# Nanobody variants against a DUF4180 domain-containing protein

Target, a bacterial DUF4180 domain-containing protein: MSTERHDPDRVLHLDPAGPLVSTSDDTSDLIGDAWANARDTVAVPVARLDPRFFDLASGFAGAVAQKFVNYRIRLAVVGDVTAYESASRAFRDWVRESNRGDHVWFVADEAALAERLRG

Starting nanobody, numbered sequentially rather than by an antibody scheme: QVQLVESGGGLVQPGGSLRLSCAASGRFSDLNNILILAWFRQAPGQGLEAVATILVETGGTYYADSVKGRFTISRDNSKNTLYLQMNSLRAEDTAVYYCAASVHDSSWTVYWGQGTLVTVSS

This is the structural model for those sequences.
Amino acid sequence: MSTERHDPDRVLHLDPAGPLVSTSDDTSDLIGDAWANARDTVAVPVARLDPRFFDLASGFAGAVAQKFVNYRIRLAVVGDVTAYESASRAFRDWVRESNRGDHVWFVADEAALAERLRG
Amino acid sequence: QVQLVESGGGLVQPGGSLRLSCAASGRFSDLNNILILAWFRQAPGQGLEAVATILVETGGTYYADSVKGRFTISRDNSKNTLYLQMNSLRAEDTAVYYCAASVHDSSWTVYWGQGTLVTVSS
């Protein structure tokens, strides 16, 4: 992660049509690309995340989030997660607590992400 | 605490090559907690630009678009020396090059070297 933060255009935006982020190596590649291009946030559309991300018992979300935190890169999950929140109290609680901090954000769309980065 | 010392900068003609080194030293525990090794550069009158990164956990290497295919980041078997091989150098590569190490500790500290000047000129 770059030691200087300037504005919301320091985001690495993943294309919704790309391959799933499903392995530890996939996560590491996002982090490495962010660092090599002075990005401090990676915006990952819901469609790009392995379904295990939304099943907290799988451990996948915790592993992904912890790696982003360790490398000083913010993870922004972009898209509608309300069905997952309705199906799991644990996931809903995690979304709420994550959104109180600065490390993992859940936002409805790219416009919401941009607004949050401004304020 | 980690100390980084760059070397290998100099004057080179366009199309030439240069190899930068960065020697890391410090407490054993700090060196073992390095997560990222990277090169940054700063051209006169410009901001700091990321150039190349190694993630220590995986050995994966990553590059800014401006240097892909021309620069190679690597480290030696000792894990205490970082290199940047710069080929096909261009005038716009002229900058002070800095080595950086990100250490996973309670403070999440990034350490910087003093820089080494690379001038690409006819």

All structures and binding outcomes described here are computed predictions, not measurements.

## T58Q/T109D

Binder T58 in CDR2 grazes target S28, while T109 in CDR3 has no persistent contact. The T58Q/T109D variant is predicted to bind worse and is dropped. It cannot be placed reliably on the target, and the sparse original contacts do not explain why.

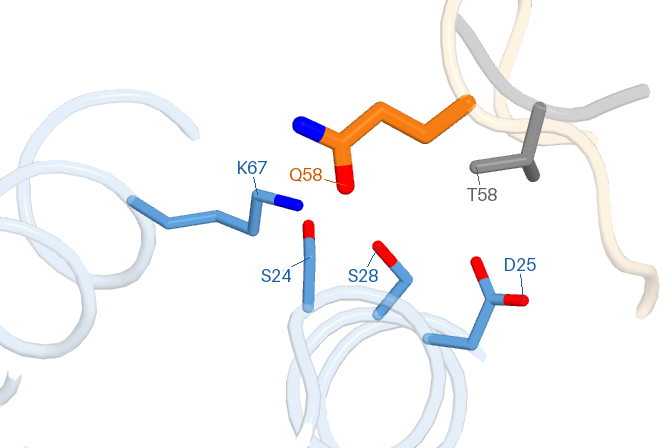
T58Q laid onto the earlier pose, with the old side chain gray, the new one orange, and target S24, D25, S28 and K67 blue. Throughout, dashed lines are the polar contacts of just the one model drawn; the text follows the consensus of the predictions, so the two can differ.

## S102L/S106G

In CDR3, S102 rests against target W35, and S106 makes no lasting contact. With these substitutions, predicted binding is far tighter, and the variant becomes the working design. L102 reaches both target W35 and Y71, G106 stays out of contact, and binder W108 gains a hydrogen bond to the backbone of target V69. Leucine probably fills nonpolar space beside the aromatic rings better than serine, although glycine may also help by freeing the loop.

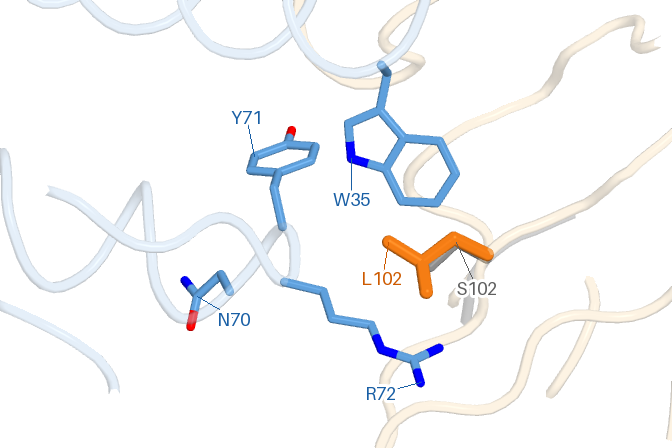
S102L beside target W35, N70, Y71 and R72.

## T53E/L55Y

In CDR2, T53 contacts target W35 and A36, and L55 lies against target S28, G32 and Y71. Upon substitution, the complex is predicted to form far less readily, so the working design stands. No dependable pose emerges. A carboxylate against nonpolar residues or a bulky ring against the helix could each be responsible.

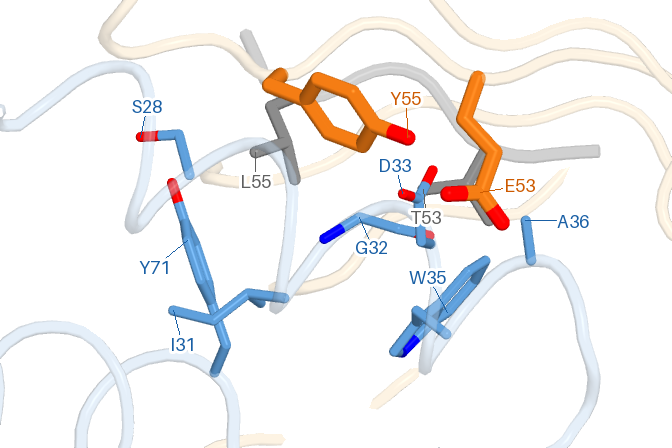
T53E/L55Y with target S28, G32, W35, A36 and Y71.

## L35G/I36H

Binder L35 in CDR1 touches target N70 and Y71, and its neighbor I36 touches target W35 and Y71. The L35G/I36H variant is expected to bind far worse and is discarded. Its placement is uncertain, but removing one aliphatic side chain and making the other polar plausibly strips cover from the target's aromatic rings.

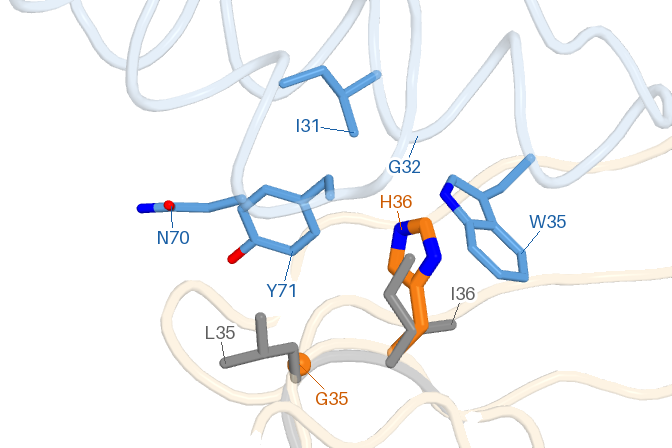
L35G/I36H laid onto the earlier pose, near target W35, N70 and Y71.

## T53W/Y62F

Binder T53 sits on target W35 and A36. Y62, also in CDR2, lies across target D29, G32 and D33 and hydrogen-bonds to D29. For this pair, modelled binding is far looser, and neither substitution is kept. Without a reliable pose, possible crowding by tryptophan cannot be separated from loss of the tyrosine hydroxyl.

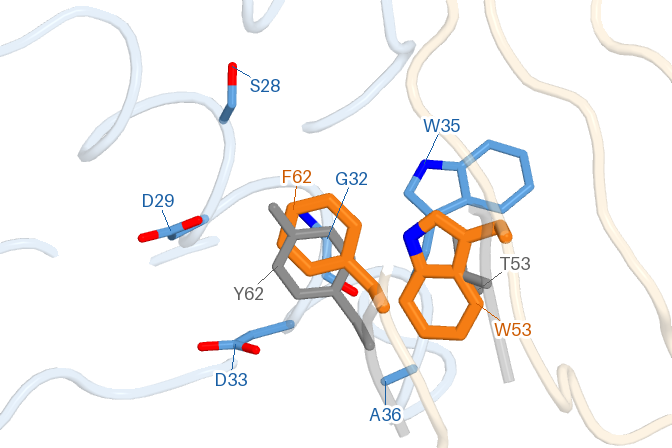
T53W/Y62F with target D29, G32, D33, W35 and A36.

## T58S/Y62L

Binder T58 only brushes target S28, whereas Y62 covers target D29, G32 and D33. Upon T58S/Y62L, predicted complex formation is far less favorable, and the working design is unchanged. The variant has no well-defined pose. Leucine lacks both the flat ring and the hydroxyl, making it the likelier cause, though it is not tested alone.

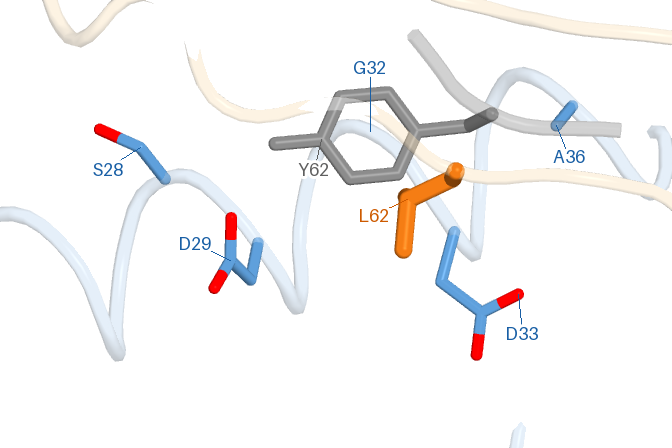
Y62L near target D29, G32 and D33.

## L55Q

Binder L55 spans target S28, G32 and Y71. The L55Q variant is computed to bind far worse and is set aside. Its contacts cannot be assigned with confidence. Target G32 leaves a shallow patch of helix exposed, which a compact, branched hydrocarbon probably covers better than a flexible polar amide.

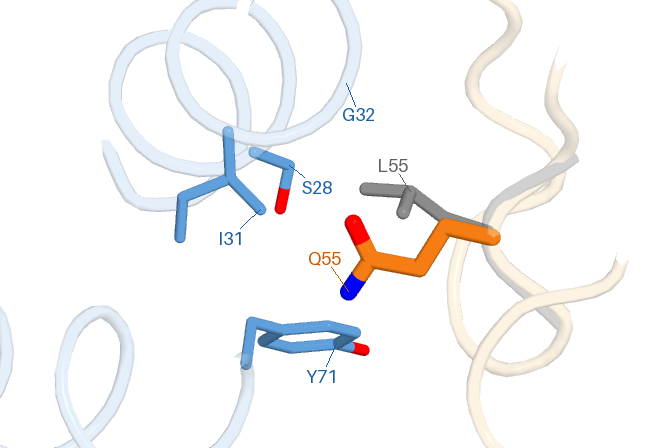
L55Q laid onto the earlier pose, with target S28, I31, G32 and Y71.

## Y62Q

Binder Y62 combines a hydrogen bond to target D29 with packing along the same helix. With glutamine here, the nanobody is predicted to bind far more loosely, so tyrosine stays. No trustworthy pose results. Glutamine can form hydrogen bonds, which suggests that tyrosine's broad surface or reach also matters.

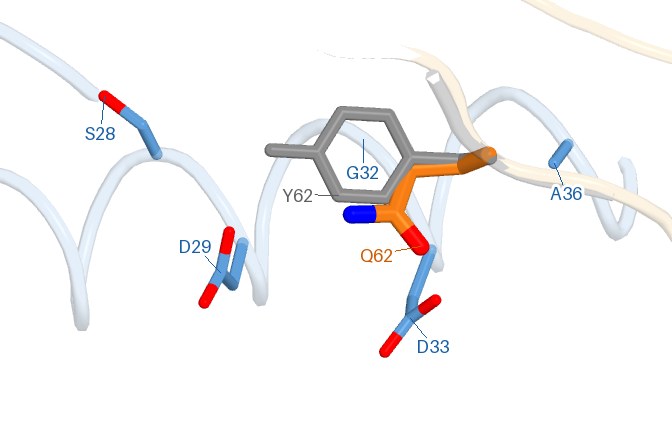
Y62Q beside target D29, G32 and D33.

## L55Y

Binder L55, which contacts target S28, G32 and Y71, now changes to tyrosine on its own. Upon L55Y, the complex is expected to form far less readily, and leucine is retained. The nanobody adopts a different pose, in which Y55 leans on target N70 and hydrogen-bonds to its backbone. The ring may not fit the original site, and a new hydrogen bond apparently does not compensate for the shift.

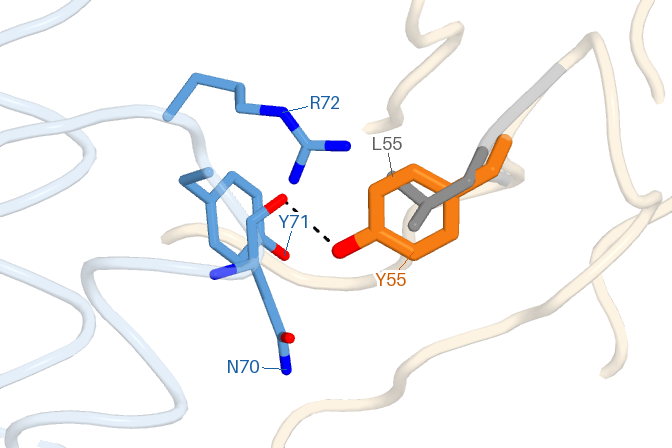
L55Y with the old binder laid onto the new pose, near target N70, Y71 and R72.

## L35R

Binder L35 in CDR1 rests on target N70 and Y71. The L35R variant is predicted to bind far worse and is rejected. It has no settled placement. A long cationic side chain probably replaces leucine's packing poorly and may also be repelled by nearby target R72.

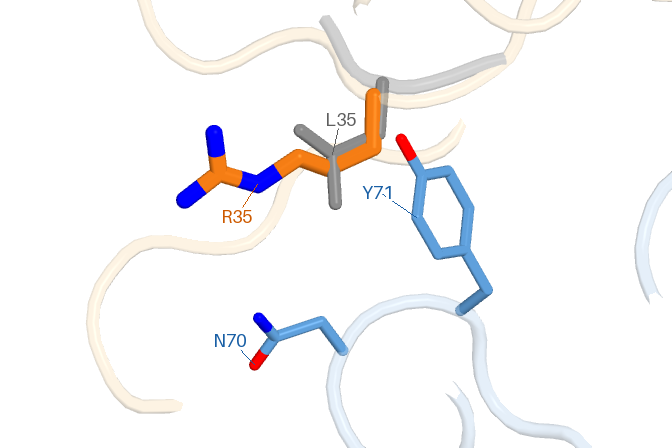
L35R next to target N70 and Y71.

## L55F

Phenylalanine replaces binder L55 at its contact with target S28, G32 and Y71. Computed binding is far looser with this substitution, which is not carried forward. The pose is again uncertain. Since glutamine, tyrosine and phenylalanine all fare poorly, the site seems to require leucine's size and shape as well as its hydrophobicity.

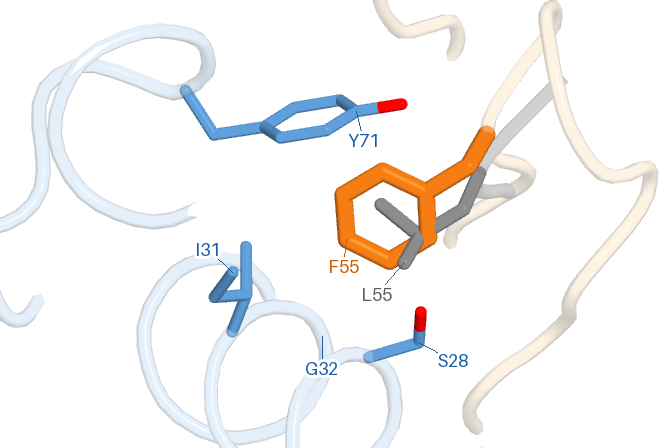
L55F with target S28, I31, G32 and Y71.

## W108T

Binder W108 in CDR3 lies against target V69, R72 and H103 and hydrogen-bonds to the backbone of target V69 and N70. Upon W108T, the complex is predicted to form more readily, and this variant becomes the working design. T108 touches target N70, bonds to its backbone, and hydrogen-bonds to target R72 through both its own backbone and its side chain. Binder E57 also gains a salt bridge with target K67. A smaller residue may settle more easily against this polar helix end.

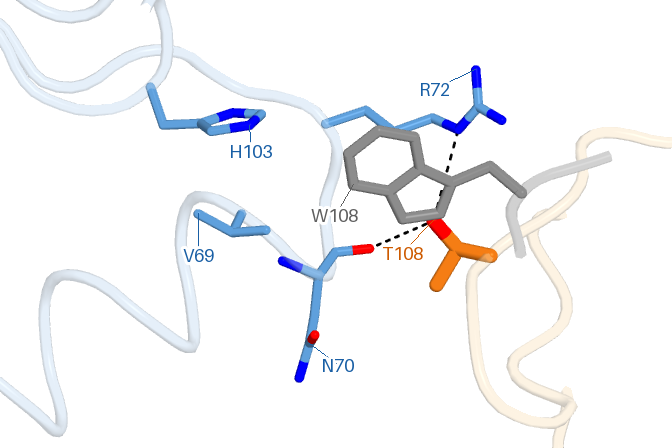
W108T among target V69, N70, R72 and H103.

## H104D/T108L

In CDR3, H104 lightly touches target N70, and T108 hydrogen-bonds to target N70 and R72. The H104D/T108L variant shows about the same predicted binding, so the working design stays. D104 has no stable contact, while L108 lies against N70 and R72 and keeps the backbone bond to R72. Packing may offset the lost hydrogen bonds, or the substitutions may cancel each other.

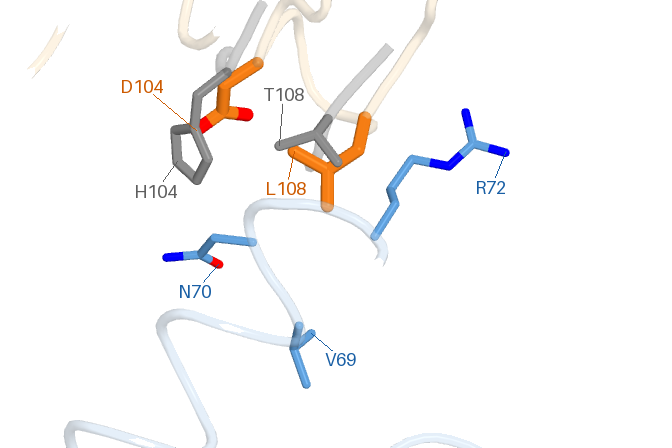
H104D/T108L with target V69, N70 and R72.

## I36L/T108G

Binder I36 contacts target W35 and Y71, and T108 engages target N70 and R72. With I36L/T108G, modelled binding is tighter, and both substitutions enter the working design. L36 touches the same aromatic pair, and G108 retains only the backbone bond to R72. Binder L35 and L55 regain contact with target N70 and G32, respectively, while binder E57 loses its hydrogen bond to target Y71. Altered branching at 36 or reduced bulk at 108 may improve the seating, but neither is isolated.

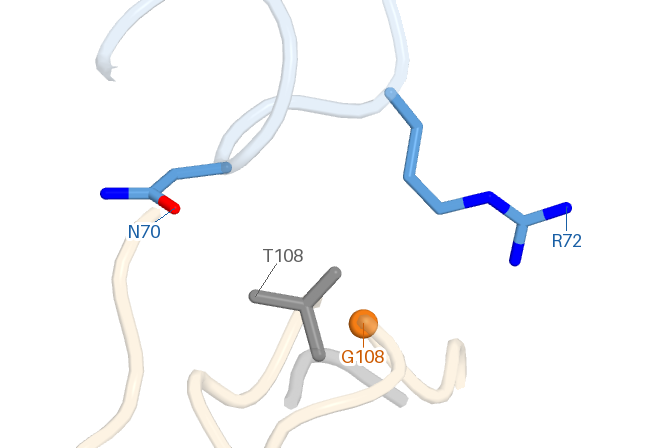
T108G beside target N70 and R72.

## Y62S

Binder Y62 lies over target D29, G32 and D33, hydrogen-bonded to D29. Upon Y62S, the complex is computed to form far less readily, and the substitution is dropped. S62 touches G32 and hydrogen-bonds to the side chain and backbone of D33, but it no longer reaches D29, and binder L55 loses contact with G32. The new bonds apparently cannot replace the surface that the ring covered.

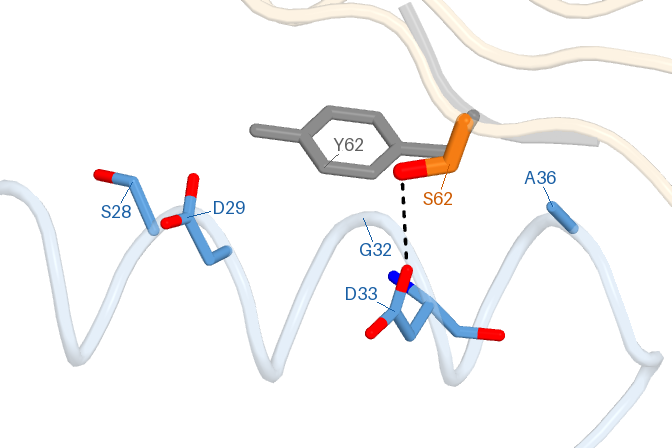
Y62S near target D29, G32 and D33.

## Y62R/H104T

Binder Y62 faces the acidic target residues D29 and D33, and H104 skims target N70. The Y62R/H104T variant is predicted to bind far worse and is not retained. R62 keeps tyrosine's packing partners and forms salt bridges with both aspartates, while T104 has no consistent contact. Binder Y98 and W112 now touch target M1, but binder L55 leaves target G32 and binder E57 loses its salt bridge with target K67. These changes suggest a shift in seating that outweighs the charge pairing, although H104T may contribute.

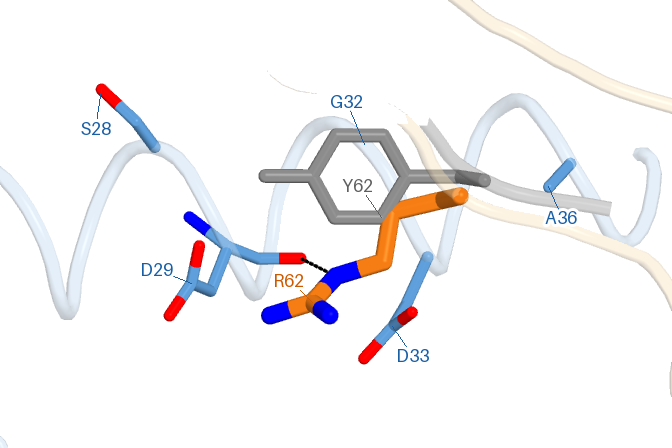
Y62R with target D29, G32 and D33.

## I36L/S102L/S106G/W108G

The best design carries these substitutions relative to the start. It is predicted to bind far better than the starting nanobody, and its interface is modelled with confidence.

Final sequence: QVQLVESGGGLVQPGGSLRLSCAASGRFSDLNNILLLAWFRQAPGQGLEAVATILVETGGTYYADSVKGRFTISRDNSKNTLYLQMNSLRAEDTAVYYCAALVHDGSGTVYWGQGTLVTVSS

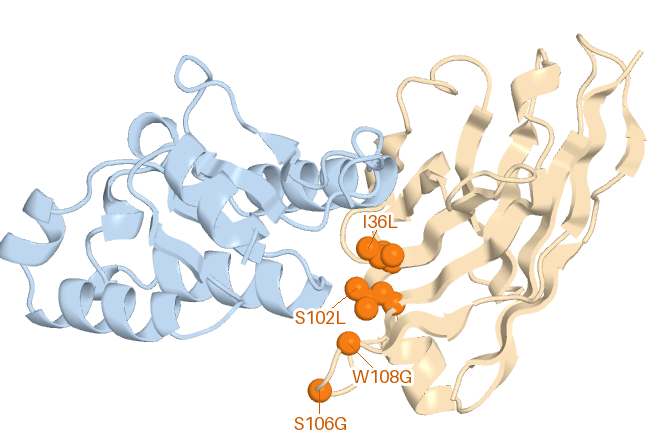
The whole final complex, with the target pale blue, the binder pale orange, and side chains that differ from the start as orange spheres.

The predictions favor a binder that surrounds target W35 and Y71 with nonpolar side chains. Binder L36 and L102 contact both rings, L35 and L55 cover Y71, and F40 and T53 cover W35, while framework A50 extends the contact over target A36 to A38. The largest predicted gain accompanies leucine at 102, introduced together with glycine at 106.

Along the target helix around G32, the favored binder residues are leucine at 55 and tyrosine at 62, which supplies a flat ring and a hydrogen bond to target D29. Binder E57 offers a negative charge to target K67. Position 108 is more permissive: residues smaller than tryptophan suit it, and the constant feature is its backbone hydrogen bond to target R72.

The predictions disfavor glutamine or aromatic rings at 55, arginine at 35, and every tested variant that replaces Y62. Glutamate or tryptophan at 53, glycine at 35 and histidine at 36 are also suspect, although each appears only alongside another substitution. Added hydrogen bonds or salt bridges are not expected to help when they come at the cost of the packing around target G32.